# Design review: a nanobody against a DinB-like domain

The target is a DinB-like domain-containing protein, and the sequence used here may represent just one domain of it.

Target sequence: MWAGRNTTGHSIYGEDQMTLNEFLEDAFNVEHEYLMDALGDLKPDELMWRAGPEANPIGWILWHMTRVEDMWFQFFIQRQTEIWARDGWDEKFGLPARDNGFDHTPEQVAAFPAYNLSEMLQYGEFVRAATLSYLKTVTPEQMDEVPRDARPEMSVGRIFRQVIGEIYQHQGHIAYLKGLMRDAK

The site is a mostly helical surface with adjoining loop residues, and the binder is a nanobody (VHH) that meets it with all three CDR loops.

Starting nanobody sequence: EVKLVESGGGLVQPGGSLRLSCAASGGSFDFTLMGWYRQTPGKQRDLVADIIGKRYTNYGDSVKGRFTISRDNTKNTVYLQMNSLKPEDTAVYYCARRVLVVVDGKVVPIYYWGQGTQVTVSS

Co-folded model of the target and the binder:
């Protein structure tokens, strides 16, 4: 069973096969397209609409998924301050520097403020550019490294899978919520 | 090599309208932040409006409700429709494109600017 690359990653026959890093980059790029399609023509008064007292609105989901990507790749793997606080996005939105929605109660979600969607998408642009920049530096060897001894199950490769799973899941939630909201009106 | 060319400026009476255009070339146009800034002599450039994607917009407080930014992806062009113009809107208007690049492992914004187009609102 031969992947068409030797141990150095070069194609033996002059054809390029998709590498893991290329697959991951494609997955991130396609997710962004799906997210923009899902957001579509979302109006400001629709951003914080909730399907019920236990449901997360689109605006909370978008903030949460972006904050989680920032945390995993900047803070957890690279031990850097998250872009959120480093570049003053927390102050721009008037939101906490260290909150990403983990363990939010329904009451905290209900109290989550509306925001300018263009500005949140701009924050997301910086986060994604940093994620893809980091990905370009990762070798197959590094995919198996464990950044934090306290979380031995969370290798670099596992973290990429975790984040991709989460962003596609939440993009799907956004698409579904938009449809549900439009039916309820 | 990003290049931006503004047009549509001029002299207009208070209450009038103008439409600025910015033709962009070079680099990726999709999802990049495009915007309009304005500058009066001796001051820094102020955000007038920006747009990410096709429709997600942000406006400076003094122009909200009067100005509209839009883009036409088939022409790689960004527009600024300026209505209900006031003398305070007199400035050089610059088209901007923000590109994110990596310098020494850090994501850094780089702004590309057009040469500017003068808008003068006077009676």
């Amino acid at each position: 069973m031969w992947a068409g690359r030797n141990t150095t990653g070069h194609s033996i026959y002059g054809e390029d096969q998709m590498t893991l890093n290329e697959f991951l980059e494609d997955a991130f790029n396609v997710e962004h397209e799906y997210l923009m399609d899902a957001l579509g023509d979302l109006k400001p008064d629709e951003l914080m609409w909730r399907a019920g007292p236990e449901a997360n609105p689109i605006g909370w989901i978008l903030w949460h998924m972006t904050r989680v990507e920032d945390m995993w790749f900047q803070f957890f793997i690279q031990r850097q301050t998250e872009i959120w606080a480093r570049d003053g996005w927390d102050e721009k939105f008037g939101l906490p520097a260290r909150d990403n929605g983990f363990d939010h109660t329904p009451e905290q979600v209900a109290a989550f403020p509306a925001y300018n969607l263009s500005e949140m998408l701009q924050y997301g642009e910086f986060v994604r550019a940093a994620t893809l920049s980091y990905l370009k530096t990762v070798t197959p060897e590094q995919m198996d490294e464990v950044p934090r001894d306290a979380r031995p199950e969370m290798s670099v490769g596992r973290i990429f899978r975790q984040v991709i799973g989460e962003i596609y899941q939440h993009q799907g939630h956004i698409a579904y919520l938009k449809g549900l909201m439009r039916d309820a009106k | 090599e990003v290049k931006l060319v503004e047009s549509g400026g001029g002299l207009v009476q208070p209450g009038g309208s103008l439409r600025l255009s910015c033709a962009a070339s070079g680099g990726s146009f999709d999802f990049t932040l495009m915007g309009w800034y304005r500058q009066t002599p001796g001051k820094q450039r102020d955000l007038v409006a920006d747009i990410i994607g096709k429709r997600y917009t942000n406006y400076g407080d003094s122009v909200k409700g009067r100005f509209t930014i839009s883009r036409d992806n088939t022409k790689n062009t960004v527009y600024l429709q300026m209505n209900s113009l006031k003398p305070e809107d007199t400035a050089v208007y610059y088209c901007a494109r923000r590109v994110l690049v990596v310098v020494d492992g850090k994501v850094v914004p780089i702004y590309y600017w057009g040469q500017g187009t003068q808008v003068t609102v006077s009676s």

Residues are numbered sequentially along each chain, without an antibody numbering scheme. At the start, the binder's CDR2 lies against the target's Met36 to Asp41 and Asn116 to Glu125 stretches. CDR3 follows the target helix from Glu125 to Ser133, while CDR1 touches the target's Met36 and Gln122.

Every structure here is a prediction, and every binding outcome is inferred from those predictions without any measurement. Each mutant is made from, and compared with, the parent sequence, meaning the best design up to that point.

## Starting contacts of the three loops

The mutant R98N+P109L is much less likely to bind, by the model. In the parent sequence, the binder's Arg98 forms a salt bridge with the target's Glu125, and Pro109, also in CDR3, rests on the target's Phe126. The mutant cannot be placed reliably, so its contacts are unknown. Asparagine is shorter than arginine and uncharged, while leucine lacks proline's restraint on the backbone. Either change could be responsible, and neither is kept.

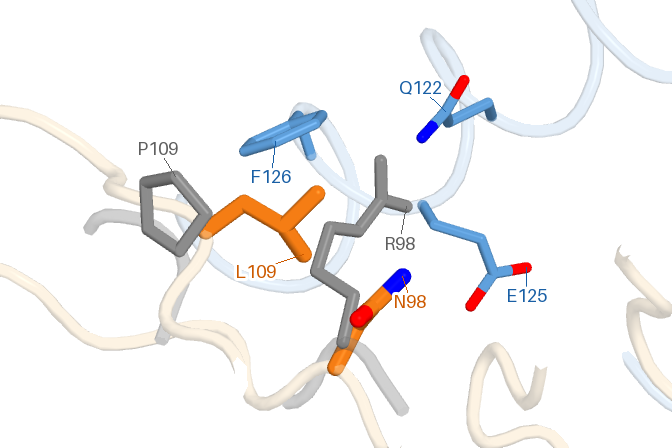
R98N+P109L beside target Gln122, Glu125 and Phe126, with old side chains in gray, new ones in orange and target residues in blue. Each close-up shows one of several predicted models, with close polar atoms joined by dashes; some don't hold up in repeat predictions, and the text doesn't count them.

Y56G, in CDR2, is predicted to be damaging. The binder's Tyr56 sits against the target's Met36, Leu39, Leu117, Ser118 and Leu121, and hydrogen bonds to the backbone of Leu39 and Gly40. With glycine there is no dependable bound model. Removing the ring probably leaves this largely hydrophobic pocket empty and may also loosen the loop, so the change is dropped.

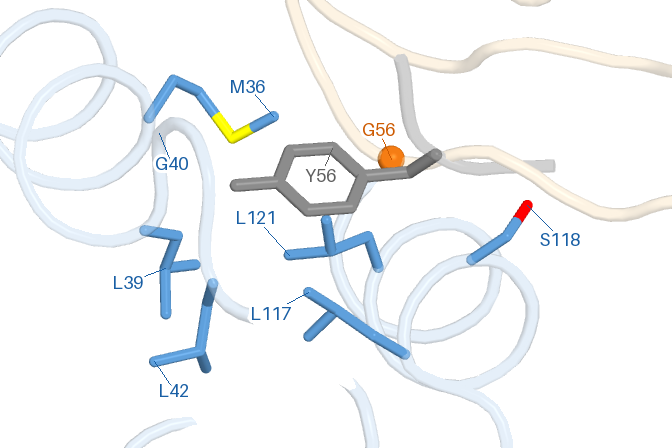
Y56G among target Met36, Leu39, Gly40, Leu42, Leu117, Ser118 and Leu121.

With L33F, the modelled interface deteriorates. The binder's Leu33, in CDR1, leans on the target's Gln122, whereas the phenylalanine mutant has no clear position on the target. A larger, rigid ring may not fit where leucine does, although there are no new contacts to confirm this. Leucine stays.

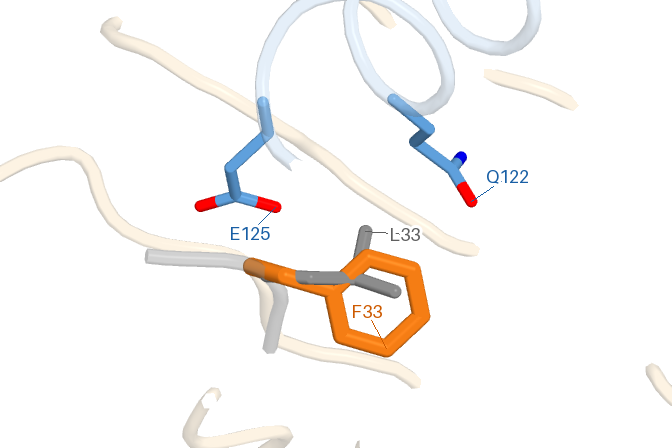
L33F next to target Gln122 and Glu125.

## The edge around the target's Met36, Gly40 and Asp41

F31Y+R55S makes the nanobody more likely to bind, by the model. In CDR1, Phe31 lies on the target's Met36, and its replacement Tyr31 only grazes the target's Asp37. In CDR2, Arg55 contacts the target's Gly40 and Asp41 and hydrogen bonds to the Gly40 backbone, while Ser55 just brushes those residues.

The weaker direct contacts do not explain the gain. Nearby, the binder's Tyr56 acquires a hydrogen bond to the backbone of target Leu42 and loses its own backbone bond to target Ser118, which suggests that CDR2 settles differently. Neither change can be credited alone, and both enter the parent sequence.

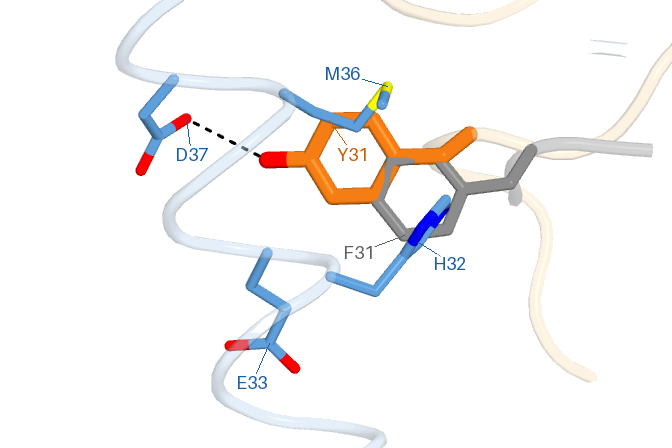
F31Y with target His32, Glu33, Met36 and Asp37.

S55Y+P109W is predicted to be severely damaging. It replaces the binder's Ser55, at the fringe of target Gly40 and Asp41, and the binder's Pro109, which lies on target Phe126. No trustworthy complex emerges. Either bulky ring could crowd the interface, and losing proline could reshape CDR3, but the effects cannot be separated. Both changes are discarded.

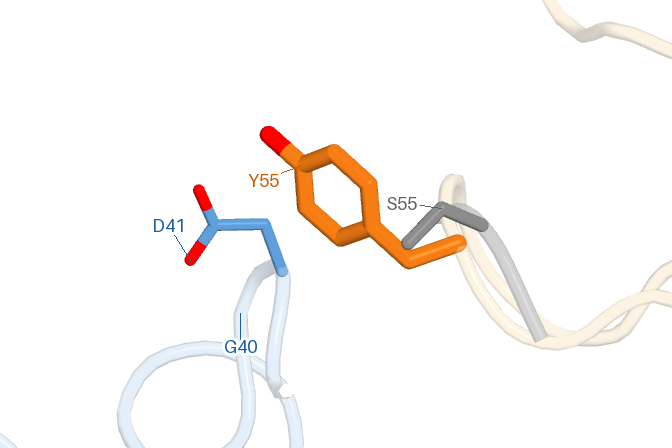
S55Y near target Gly40 and Asp41, with the mutant laid onto the earlier design's pose.

## The outer part of CDR3

The modelled interface improves with K106R. The binder's Lys106 has no consistent partner on the target, but Arg106 forms a salt bridge with the target's Asp87 and lies against the target's Arg86. Arginine's longer reach and flat guanidinium group plausibly allow a pairing that outweighs the neighbouring positive charge. The backbone hydrogen bond from binder Tyr56 to target Ser118 also returns. K106R is carried forward.

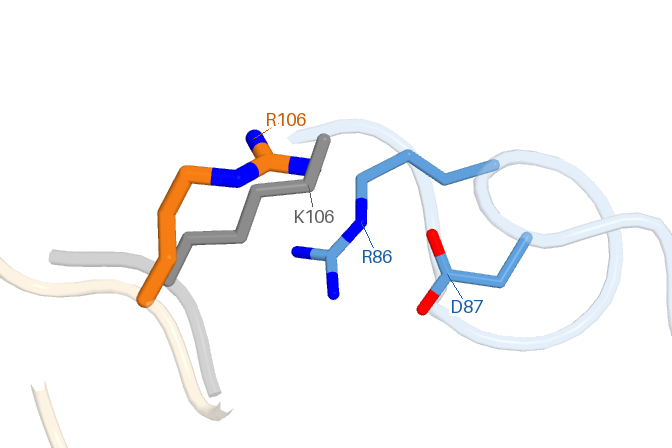
K106R alongside target Arg86 and Asp87.

One residue along, V107M leaves the nanobody far less likely to bind, by the model. The binder's Val107 fits against the target's Phe126, Ala129 and Ala130, and the methionine mutant yields no reliable placement. Alanines let a partner approach a helix closely, so a compact branched side chain probably suits this patch better than a long, flexible one. Valine is retained.

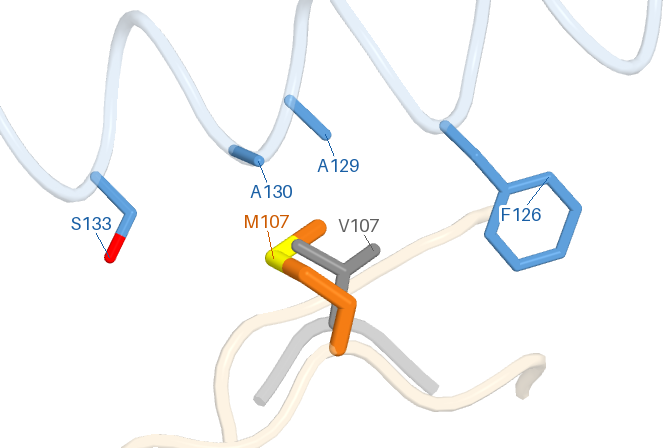
V107M laid onto the earlier design's pose, with target Phe126, Ala129, Ala130 and Ser133.

## CDR2 against the target's Gly40 loop

With S55D, the modelled interface deteriorates sharply. The binder's Ser55 lightly touches the target's Gly40 and Asp41, and Asp55 keeps only a faint contact with Asp41. Elsewhere, binder Tyr56 loses its packing and hydrogen bond with target Leu42, and binder Arg106 loses its salt bridge with target Asp87. A hydrogen bond gained between binder Asp50 and target Gln122 does not compensate. Repulsion between the new carboxylate and the target's Asp41 is a likely cause, so even a residue with little contact can matter through its charge. The change is rejected.

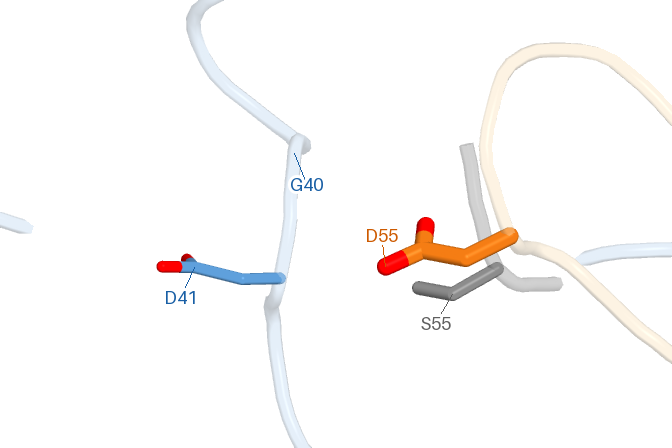
S55D facing target Gly40 and Asp41.

S55N is predicted to be tolerated, with no real gain or loss. Like serine, the binder's Asn55 only skims the target's Gly40 and Asp41. Asparagine is nearly the size of aspartate but neutral, which supports charge as the trouble with Asp55. The parent sequence keeps serine.

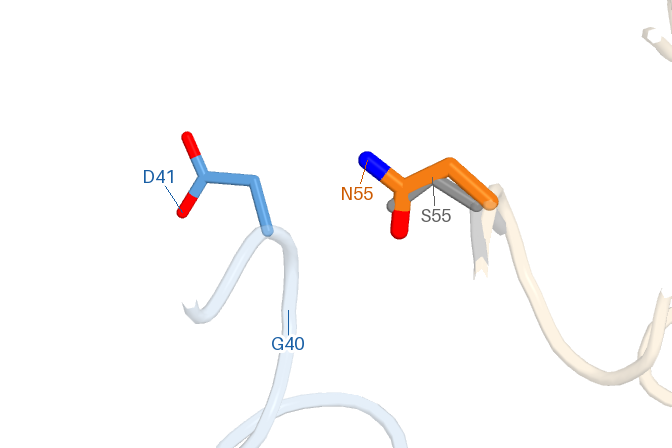
S55N facing target Gly40 and Asp41.

Y56F is predicted to be advantageous. The binder's Tyr56 hydrogen bonds to the backbone of the target's Leu39, Gly40 and Leu42, and through its own backbone to Ser118. Phe56 makes none of these bonds but keeps the packing against target Leu39, Gly40, Leu42, Leu117, Ser118 and Leu121. Meanwhile, binder Asp50 gains hydrogen bonds to target Ser118 and Gln122, and binder Asn58 comes against target Asn116.

The ring therefore seems to be what this pocket needs. A buried hydroxyl must shed water and satisfy a strict geometry, and removing it may let the rest of CDR2 seat better. Phe56 joins the parent sequence.

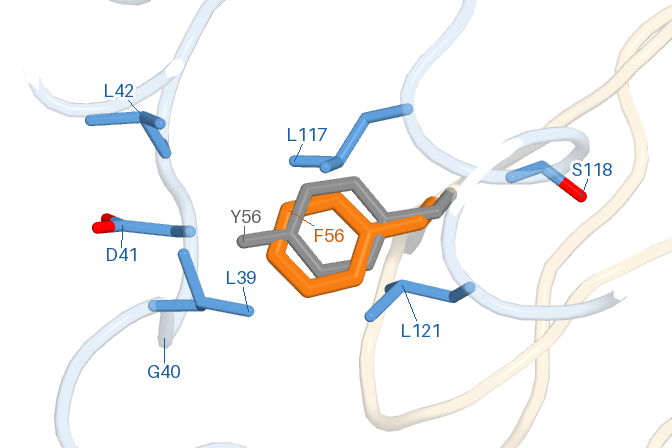
Y56F among target Leu39, Gly40, Asp41, Leu42, Leu117, Ser118 and Leu121.

## CDR3 along the target helix

The V102D mutant is about as likely to bind as the parent sequence, by the model. The binder's Val102 scarcely reaches the target's Ser133, whereas Asp102 hydrogen bonds to it. The target's Phe126 gains contact with binder Arg98 and loses it with binder Val107. A hydrogen bond at the rim probably earns little because water can serve equally well, and the change is not adopted.

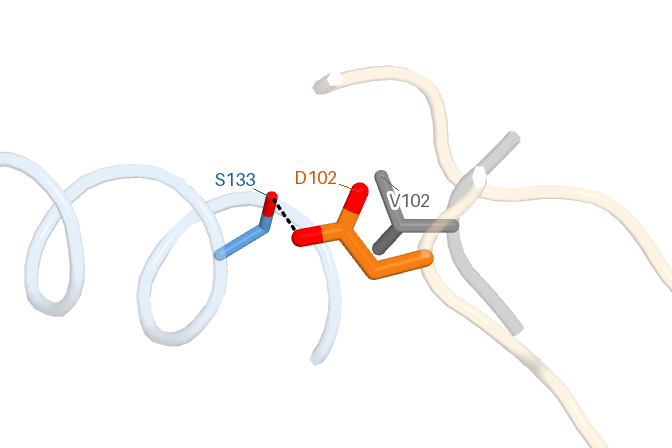
V102D beside target Ser133.

S55L+L100Y causes the modelled interface to deteriorate greatly. In the parent sequence, binder Leu100 nestles against target Glu125, Phe126 and Ala129, while binder Ser55 sits at the margin of target Gly40 and Asp41. The mutant's binding position is uncertain. Tyrosine may be too large for the helix face, or leucine may be ill suited to the polar edge. Neither is tested alone, and neither is kept.

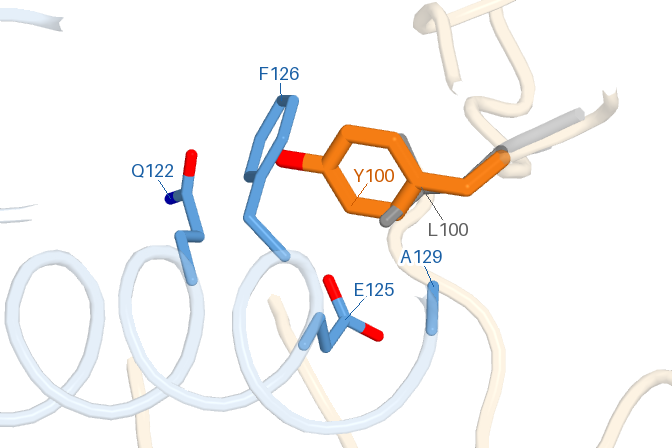
L100Y with target Gln122, Glu125, Phe126 and Ala129, the mutant laid onto the earlier design's pose.

## CDR1 and CDR2 around the leucine-lined pocket

Y31S leaves the modelled interface about as good as before. In the current parent sequence, the binder's Tyr31 rests on the target's Met36, while Ser31 makes only a glancing contact with target Glu125. Binder Phe56 picks up target Met36 and a backbone hydrogen bond to Ser118, but releases Leu42. Hydrogen bonds from binder Asp50 to target Ser118 and from the binder's Thr57 backbone to target Asn116 also disappear. These exchanges appear to cancel, and Tyr31 remains.

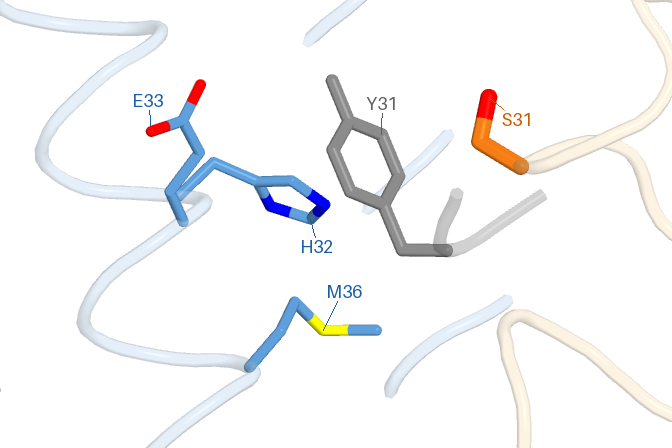
Y31S near target His32, Glu33 and Met36.

The CDR2 change N58S is predicted to be tolerated. The binder's Asn58 contacts the target's Asn116 and Glu119 and hydrogen bonds to the latter. Ser58 only brushes target Asn116, Ser118, Glu119 and Gln122, while binder Phe56 gains a backbone hydrogen bond to Ser118. The bond to Glu119 thus seems dispensable or readily offset. With nothing gained, the parent sequence is unchanged.

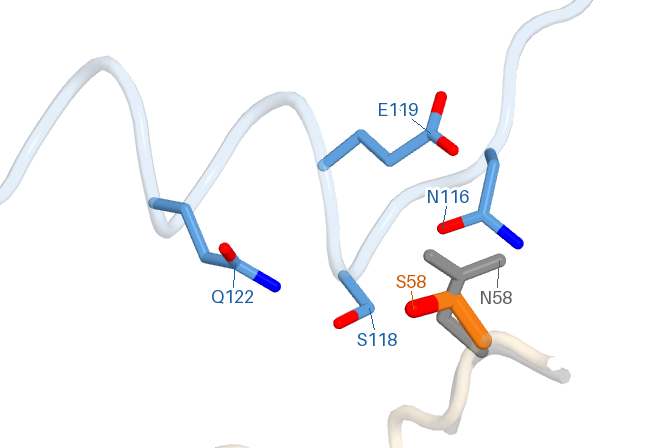
N58S with target Asn116, Ser118, Glu119 and Gln122.

By the model, K54R+F56Y is less likely to bind. The binder's Lys54 hardly meets the target's Gly40, whereas Arg54 forms a salt bridge with target Asp37. Binder Tyr56 retains the ring's packing and restores hydrogen bonds to the backbone of target Leu39, Gly40 and Leu42, and binder Arg106 gains contact with target Arg86. These added contacts do not account for the decline. The earlier Y56F result points to the returning hydroxyl, but K54R is untested alone. Neither change is taken up.

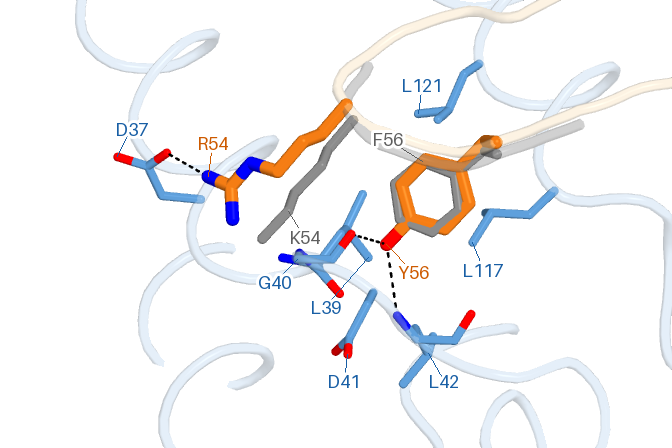
K54R+F56Y among target Asp37, Leu39, Gly40, Asp41, Leu42, Leu117 and Leu121.

## The whole interface

The best design in the series carries F31Y+R55S+Y56F+K106R and is far more likely to bind than the starting nanobody, by the model. Its interface is predicted with confidence.

Final nanobody sequence: EVKLVESGGGLVQPGGSLRLSCAASGGSFDYTLMGWYRQTPGKQRDLVADIIGKSFTNYGDSVKGRFTISRDNTKNTVYLQMNSLKPEDTAVYYCARRVLVVVDGRVVPIYYWGQGTQVTVSS

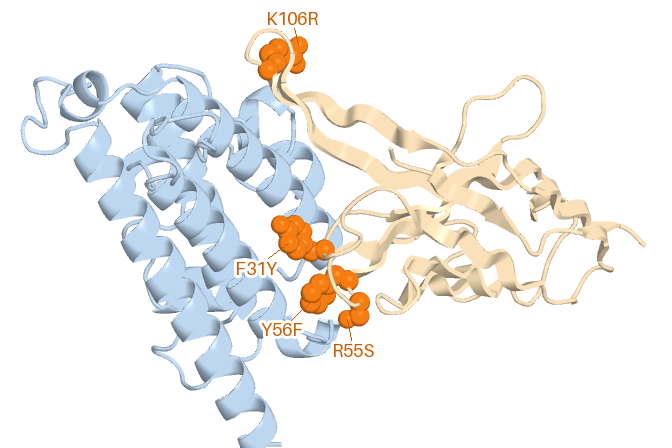
The whole final complex, with the target in pale blue, the binder in pale orange and side chains that differ from the start as orange spheres.

The predictions favor an aromatic ring at binder position 56, with phenylalanine ahead of tyrosine, in the pocket lined by the target's Leu39, Leu42, Leu117 and Leu121. Around it, the binder's Ile52 adds packing, and Asp50 and the Thr57 backbone supply hydrogen bonds, although these positions are not varied. Against target Gln122, leucine is preferred to phenylalanine at binder position 33.

Along the target's Glu125 to Ala130 helix face, the predictions favor compact nonpolar residues at binder positions 100, 107 and 109, with Arg98 paired to target Glu125. The evidence is most direct for Val107, since the others change only in double mutants. Arginine is also favored at binder position 106, though its salt bridge to target Asp87 is not among the final model's steady contacts.

Binder position 55 does best with a small, neutral, polar side chain such as serine or asparagine, while positions 31, 58 and 102 allow some variation. The predictions argue against placing a negative charge beside the target's Asp41, emptying the leucine-lined pocket, adding bulk against the helix, or assuming that extra hydrogen bonds make a better interface.